Edits to a minibinder against a Clostridium CarD-like regulator

The target was a CarD-like transcriptional regulator from an unclassified Clostridium.

Target sequence: MFLIGDKVVYPMQGTGIVERIENKLFSGKSKEYTIIKILSNNLEIMIPSDKLSDSNLRKISDNSTLEDILFSLEETSSRNKSITAKERYQINSSKMKSGSLKDSAEVVYDLILMNKEKALNTSEKQLFNIAHKYLVQEVSLIKDISEVEAVDFLNLNLN

Starting binder sequence: MLLSQILEALEEVKSRLGISRFMAEFTDDDGDLYVIGRGTDSSNTFRIERLSDNTYKIILSDGRYLIVTFSDDDDDDDVDVSIVSN

Folding the sequences together gives this model.
């Protein structure tokens, strides 16, 4: 259930806020609508409130969950020596589609480690930029800090 | 899933046409209207029809339309876009 002011994540669109909840009349039919504003580009999305469960919309994670994820990254980031760079890219790409904070953090961390061993190729750099952007956005909202401060926080915890 | 594809299709259309402000309307199979816009009132109004599970028709205000097709491969986010004149 979403309430006005809830901070949310829309997979592949980034972070947003539930701006309004309003009854709307369309074609003689009155329904409750939830209006979400995507923070990066001011996109507004009006969704029938009873259709929210069919979307991949989620609330942002809490700070304790974020800290647990970051603390566990070294333990969970073991690389399989037998997998190819192509297979590794496919795994990381698939993680990004889930929209979870954990998967995004794992993708970013894995690509940092890969870059330390060998410079990332073009596709890997693009994936890193996307994953890093979404991670920064959510951390910024979780901790109520600027994106610049979130980048600094993540640099301290991931490098 | 449906709304995620609609949003992605709109980004492809927006990028291809070089527009920054728009209003898009989609009516689902239950007759429920979704409205997606950027900024204040938009002079660009799109209507969205779902043709199949992965294919959408985006109807522009000038009568042209685009067909946006998403890959059904689970490891691929490629989008195929074609522009069709009326």
């Amino acid at each position: 259930m979403f309430l006005i002011g809830d901070k949310v994540v829309y997979p592949m669109q980034g972070t947003g806020i539930v701006e309004r909840i309003e009854n709307k009349l369309f074609s003689g039919k009155s329904k409750e609508y939830t209006i979400i504003k995507i923070l990066s580009n001011n996109l507004e999305i009006m969704i029938p409130s009873d259709k929210l469960s069919d979307s991949n919309l989620r609330k942002i994670s809490d700070n304790s969950t974020l800290e647990d994820i970051l603390f566990s990254l070294e333990e969970t980031s073991s690389r399989n020596k037998s997998i190819t760079a192509k297979e590794r890219y496919q795994i990381n790409s698939s993680k990004m589609k889930s929209g979870s904070l954990k998967d995004s953090a794992e993708v970013v961390y894995d690509l940092i480690l890969m870059n330390k061993e060998k410079a990332l190729n073009t596709s890997e750099k693009q994936l890193f930029n996307i994953a890093h952007k979404y991670l920064v956005q959510e951390v910024s909202l979780i901790k109520d800090i600027s994106e610049v401060e979130a980048v600094d926080f993540l640099n301290l915890n991931l490098n | 899933m449906l709304l995620s594809q609609i949003l992605e299709a709109l980004e492809e259309v927006k990028s291809r046409l070089g527009i920054s402000r728009f209003m898009a309307e989609f009516t689902d199979d239950d007759g429920d209207l979704y409205v997606i816009g950027r900024g204040t009132d938009s002079s660009n109004t799109f209507r969205i029809e779902r043709l199949s599970d992965n294919t959408y028709k985006i109807i522009l205000s000038d009568g042209r339309y685009l067909i946006v097709t998403f890959s059904d491969d689970d490891d691929d986010d490629d989008v195929d876009v074609s522009i069709v004149s009326n």

Nothing was measured in the lab, and every structure and effect below was predicted by computation.

The first mutant was L33R/I36E, in the binder's second strand. L33 had packed on target F26, with a backbone hydrogen bond to target Y33, and I36 had rested on target L43 and I45. The predicted binding call was a large loss. No reliable pose emerged. Placing charges against hydrophobic surfaces was probably costly, though either edit could have been responsible.

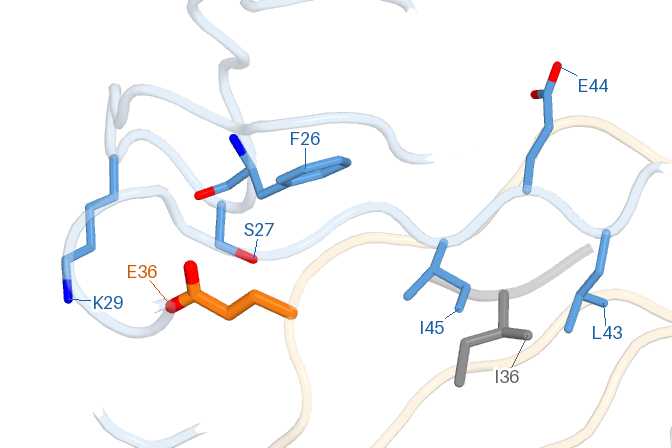
I36E laid onto the earlier pose near target L43, E44 and I45, with the old side chain gray, the new one orange and target residues blue. The close-ups each come from a single predicted structure, whose polar contacts are dashed; the description keeps to bonds found in a majority of the models.

S4F/L7Q changed the first helix, where S4 had grazed target Y10 and L7 had packed against target Y10, Q13 and I45. Predicted binding deteriorated sharply, and the binder could not be placed with confidence. Polar glutamine may have suited leucine's largely hydrophobic site poorly, or phenylalanine may have crowded its surroundings.

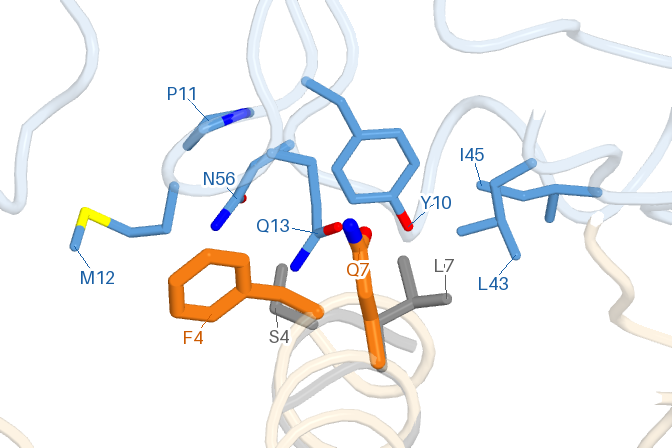
S4F and L7Q laid onto the earlier pose near target Y10, Q13 and I45.

In D28N/Y34N, the edits fell on the first and second strands. D28 had formed a salt bridge with target K51, and Y34 had lain against target I47, P48 and K51. Introduced into the binder, the pair severely compromised predicted affinity. The pose was uncertain. A charge and an aromatic ring had disappeared together, both beside the same lysine, and either could have mattered.

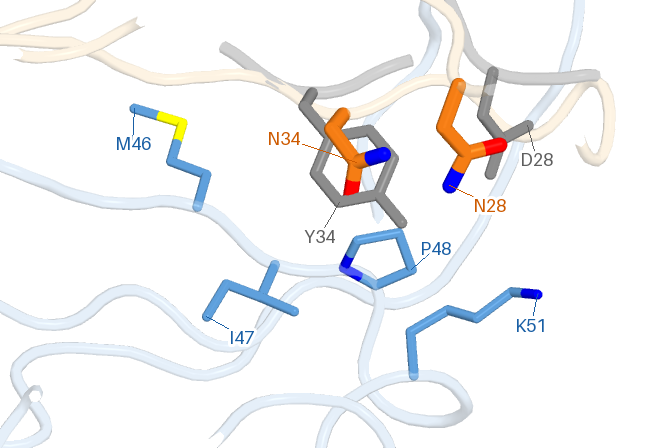
D28N and Y34N with target I47, P48 and K51.

D28M/D74N replaced the same K51 partner along with loop residue D74, whose hydrogen bond to target K97 involved the backbone. The modelled interaction lost much of its strength against the working design, still the starting sequence. There was no dependable pose to inspect. Methionine cannot form a salt bridge, which made position 28 the likelier cause, although it was not tested alone.

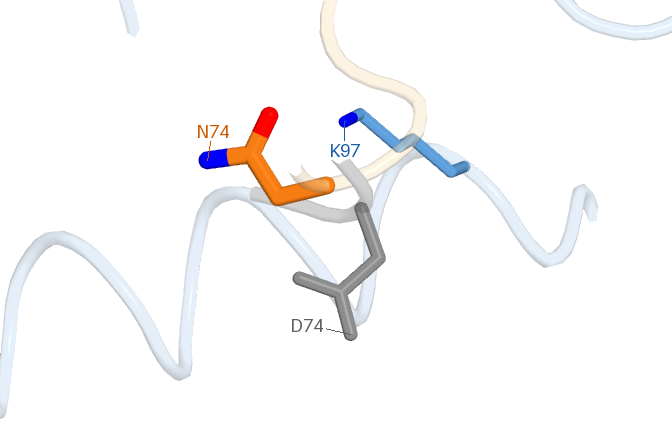
D74N laid onto the earlier pose beside target K97.

L7P was a single edit to the helix leucine that sat on target Y10, Q13 and I45. Its predicted binding outlook was strongly negative, with no convincing placement on the target. Proline lacks leucine's reach and disrupts helical hydrogen bonding, so it probably harmed both the packing and the helix.

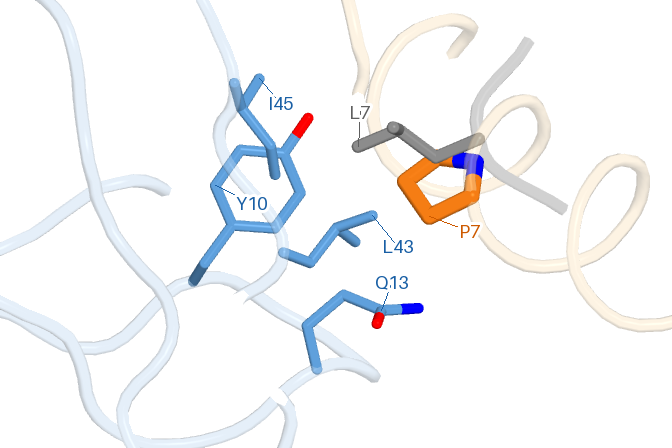
L7P with target Y10, Q13, L43 and I45.

D28T/D32E changed two acidic strand residues. D28 had paired with target K51, while D32 had bridged target K29, K31 and K51, packed on K31 and sat near the like charge of target D50. In the prediction, this mutant seemed to bind far less strongly than the working design. Its pose was unresolved. Glutamate kept the charge at 32, so suspicion again fell on the loss of D28, without proof.

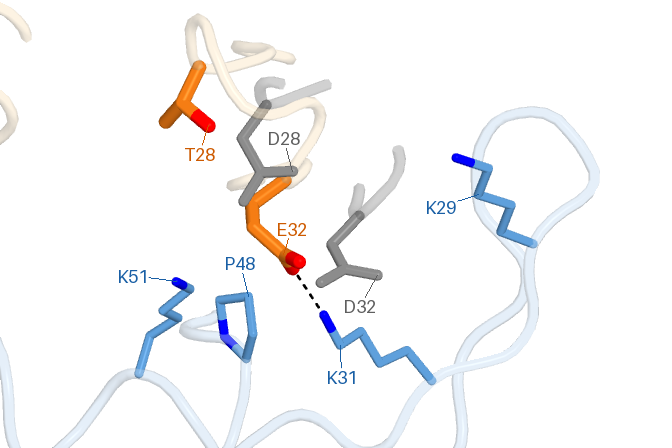
D28T and D32E with target K29, K31, P48 and K51.

D74S/D76N removed two charges from the binder's acidic loop. D74 had made the backbone hydrogen bond to target K97, and D76 had only brushed that lysine. The computed binding call was essentially no change. S74 grazed target Q90, and N76 stayed in marginal contact with K97. Elsewhere, binder I36 lost its packing on target I45, and binder R38 its packing on target N41. These two loop aspartates appeared dispensable, and the working design stayed as it was.

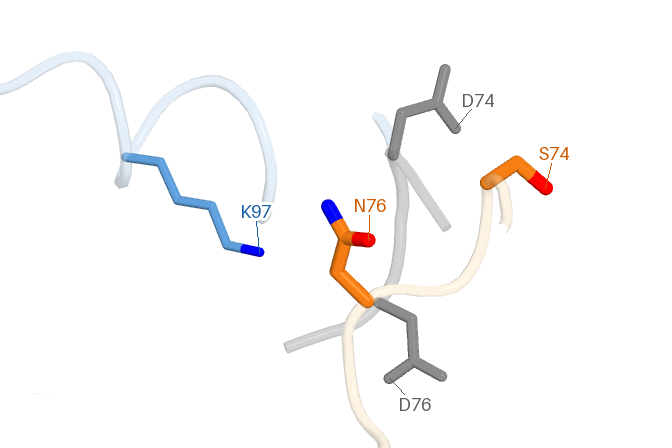
D74S and D76N beside target K97.

Y34Q changed only the second-strand tyrosine that covered target I47, P48 and K51. Binding was predicted to deteriorate greatly, and no trustworthy pose was found. This isolated position 34 as important. A broad ring can cover isoleucine, proline and the hydrocarbon part of lysine together, which a flexible polar glutamine probably could not.

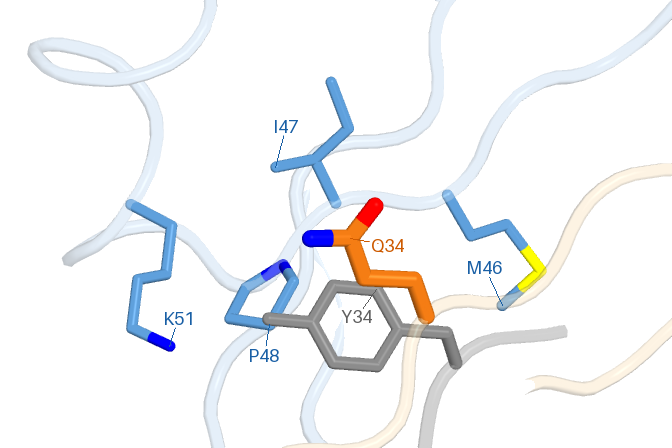
Y34Q with target M46, I47, P48 and K51.

D32Y/L33F put neighboring aromatics in the second strand. D32 had bridged target K29, K31 and K51, and L33 had contacted target F26 and Y33. Together the edits gave a much poorer expected affinity. With no reliable pose, the effect of the lost charge could not be separated from that of the added bulk.

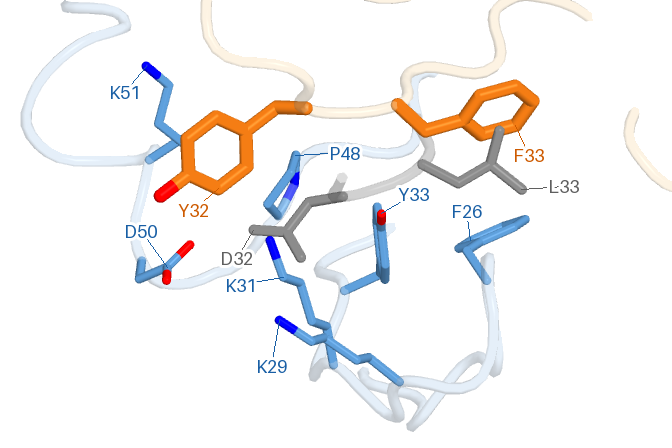
D32Y and L33F with target F26, K29, K31, Y33 and K51.

S4D/L33T edited the helix serine that grazed target Y10 and the strand leucine that lay on target F26. The predicted interaction gained strength over the working design. D4 still touched Y10 only lightly, and T33 kept both the F26 packing and the backbone bond to target Y33. Binder D30 gained a backbone hydrogen bond to target K29, while binder I36 lost contact with target I45. Threonine favors strands and may have helped this segment settle, but the credit could not be divided. Both edits were carried forward.

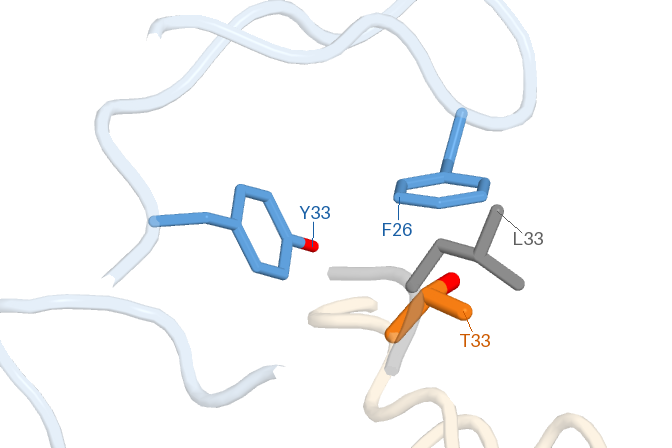
L33T with target F26 and Y33.

D32Y was then tried alone on the new working design, replacing the aspartate that bridged target K29, K31 and K51. The predicted outlook for binding was neutral. Y32 packed on target K31, P48, D50 and K51, and binder D30 lost its backbone bond to K29. Ring packing, perhaps with relief from repulsion by D50, apparently offset the missing salt bridges. This cast suspicion on L33F in the earlier pair, although the background had differed. D32 was retained.

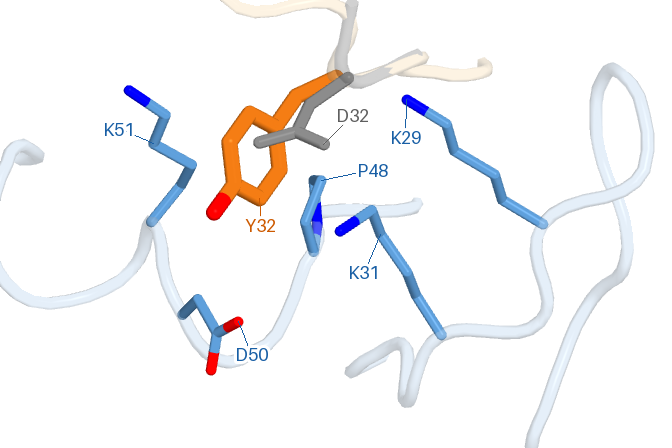
D32Y with target K29, K31, P48, D50 and K51.

D30Q/D77W altered two loop residues. D30 had made a backbone hydrogen bond to target K29 and a salt bridge to target K51, whereas D77 had scarcely reached target K97. The mutant was predicted to bind less strongly than the working design and was set aside. Q30 kept the backbone bond but made only a hydrogen bond to K51, and W77 found no steady partner. Weaker attraction to K51 was a plausible cause, though the tryptophan could have contributed.

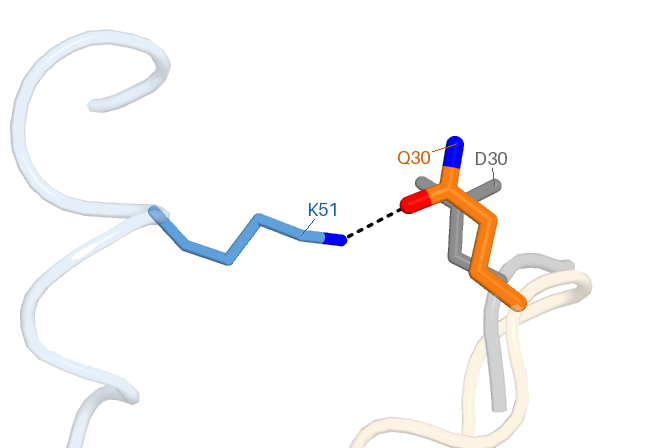
D30Q beside target K51.

S20D/G37D added two aspartates. Loop residue S20 had made no steady target contact, and G37 in the second strand had formed a backbone-to-backbone hydrogen bond with target E44. The predicted binding call was a gain. D20 also lacked a steady contact, and D37 kept the backbone bond while bringing a like charge near E44. Binder L3 gained packing on target I45 and binder R38 on target L43, while binder F22 left L43. These contacts did not clearly explain the gain, though replacing flexible glycine may have steadied the strand. Both edits entered the working design.

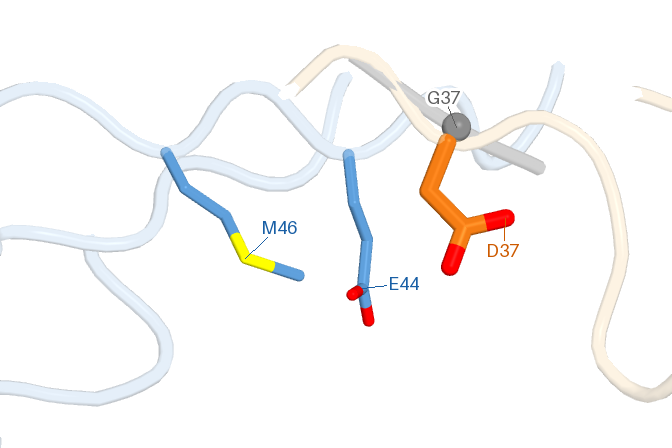
G37D with target E44 and M46.

D37R reversed the charge of that aspartate, which had been bonded through its backbone to target E44 and close to its acidic side chain. Modelled binding improved. R37 preserved the backbone bond and added a salt bridge with E44, although binder L3 lost its packing on target I47. Turning repulsion into attraction was the likely reason, and R37 was carried forward.

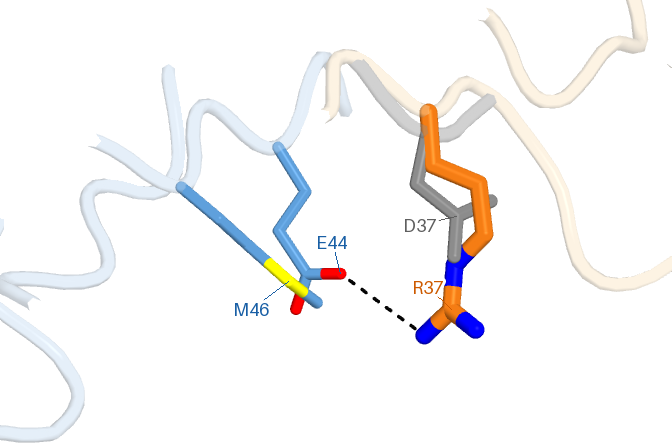
D37R with target E44 and M46.

M23K/D76V changed a first-strand residue and a loop residue, neither of which had steady target contacts in the working design. Predicted affinity was about conserved. Neither replacement engaged the target. Binder D75 gained a salt bridge to target K97 as binder D74 and D77 lost their bonds to it, suggesting that the loop's aspartates could stand in for one another. The edits were not kept.

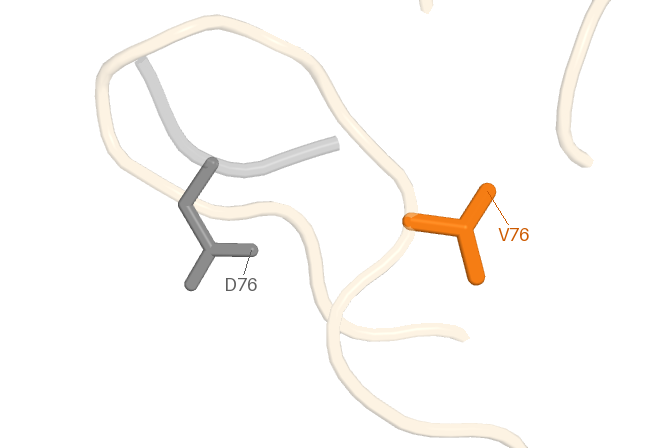
D76V, with the old binder laid onto the new pose and no target residue close enough to draw.

T45K/D78N edited the third strand and the acidic loop, at positions that had made no steady contact with the target. The computed interaction kept roughly the strength of the working design. K45 and N78 likewise found no partners, which probably explained the lack of effect, and the only added contact was binder D32 packing on target K51. These edits were also left out.

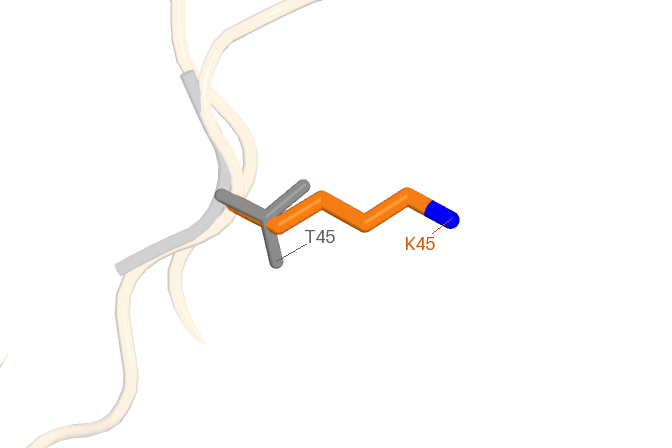
T45K, with no target residue close enough to draw.

The best design overall came from the D37R mutant and differed from the start by S4D/S20D/L33T/G37R. It was predicted to bind far better than the starting binder, with a confidently modelled interface. In its final model, D4 packed on target Y10 and hydrogen bonded to target Y10 and N56.

Final binder sequence: MLLDQILEALEEVKSRLGIDRFMAEFTDDDGDTYVIRRGTDSSNTFRIERLSDNTYKIILSDGRYLIVTFSDDDDDDDVDVSIVSN

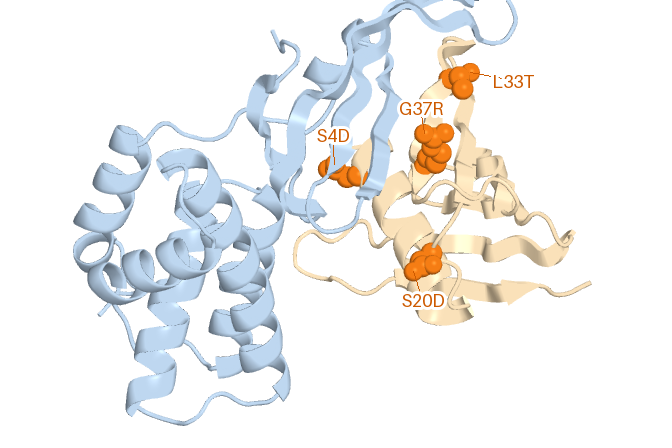
The whole final complex, with the target pale blue, the binder pale orange and side chains that differ from the start shown as orange spheres.

For this target, the predictions favor a binder strand that pairs through its backbone at positions 35 and 37 with target M46 and E44. Along it, they favor aromatic Y34 over target I47, P48 and K51, and positively charged R37 beside target E44. Paired edits also support hydrophobic I36 on target L43 and compact T33 on target F26. In the helix, they favor keeping L7 against target Y10, Q13 and I45, with L3 and D4 alongside.

Acidic residues at binder positions 28 and 30 appear to suit target K51, although neither was tested alone. Position 32 accepted either aspartate or tyrosine, and the loop near target K97 tolerated several edits. The clearest things to avoid are proline at 7 and a polar amide in place of the ring at 34. On less direct evidence, the predictions also disfavor glutamine at 7, phenylalanine at 4, arginine or phenylalanine at 33, glutamate at 36 and the loss of negative charge at 28 or 30.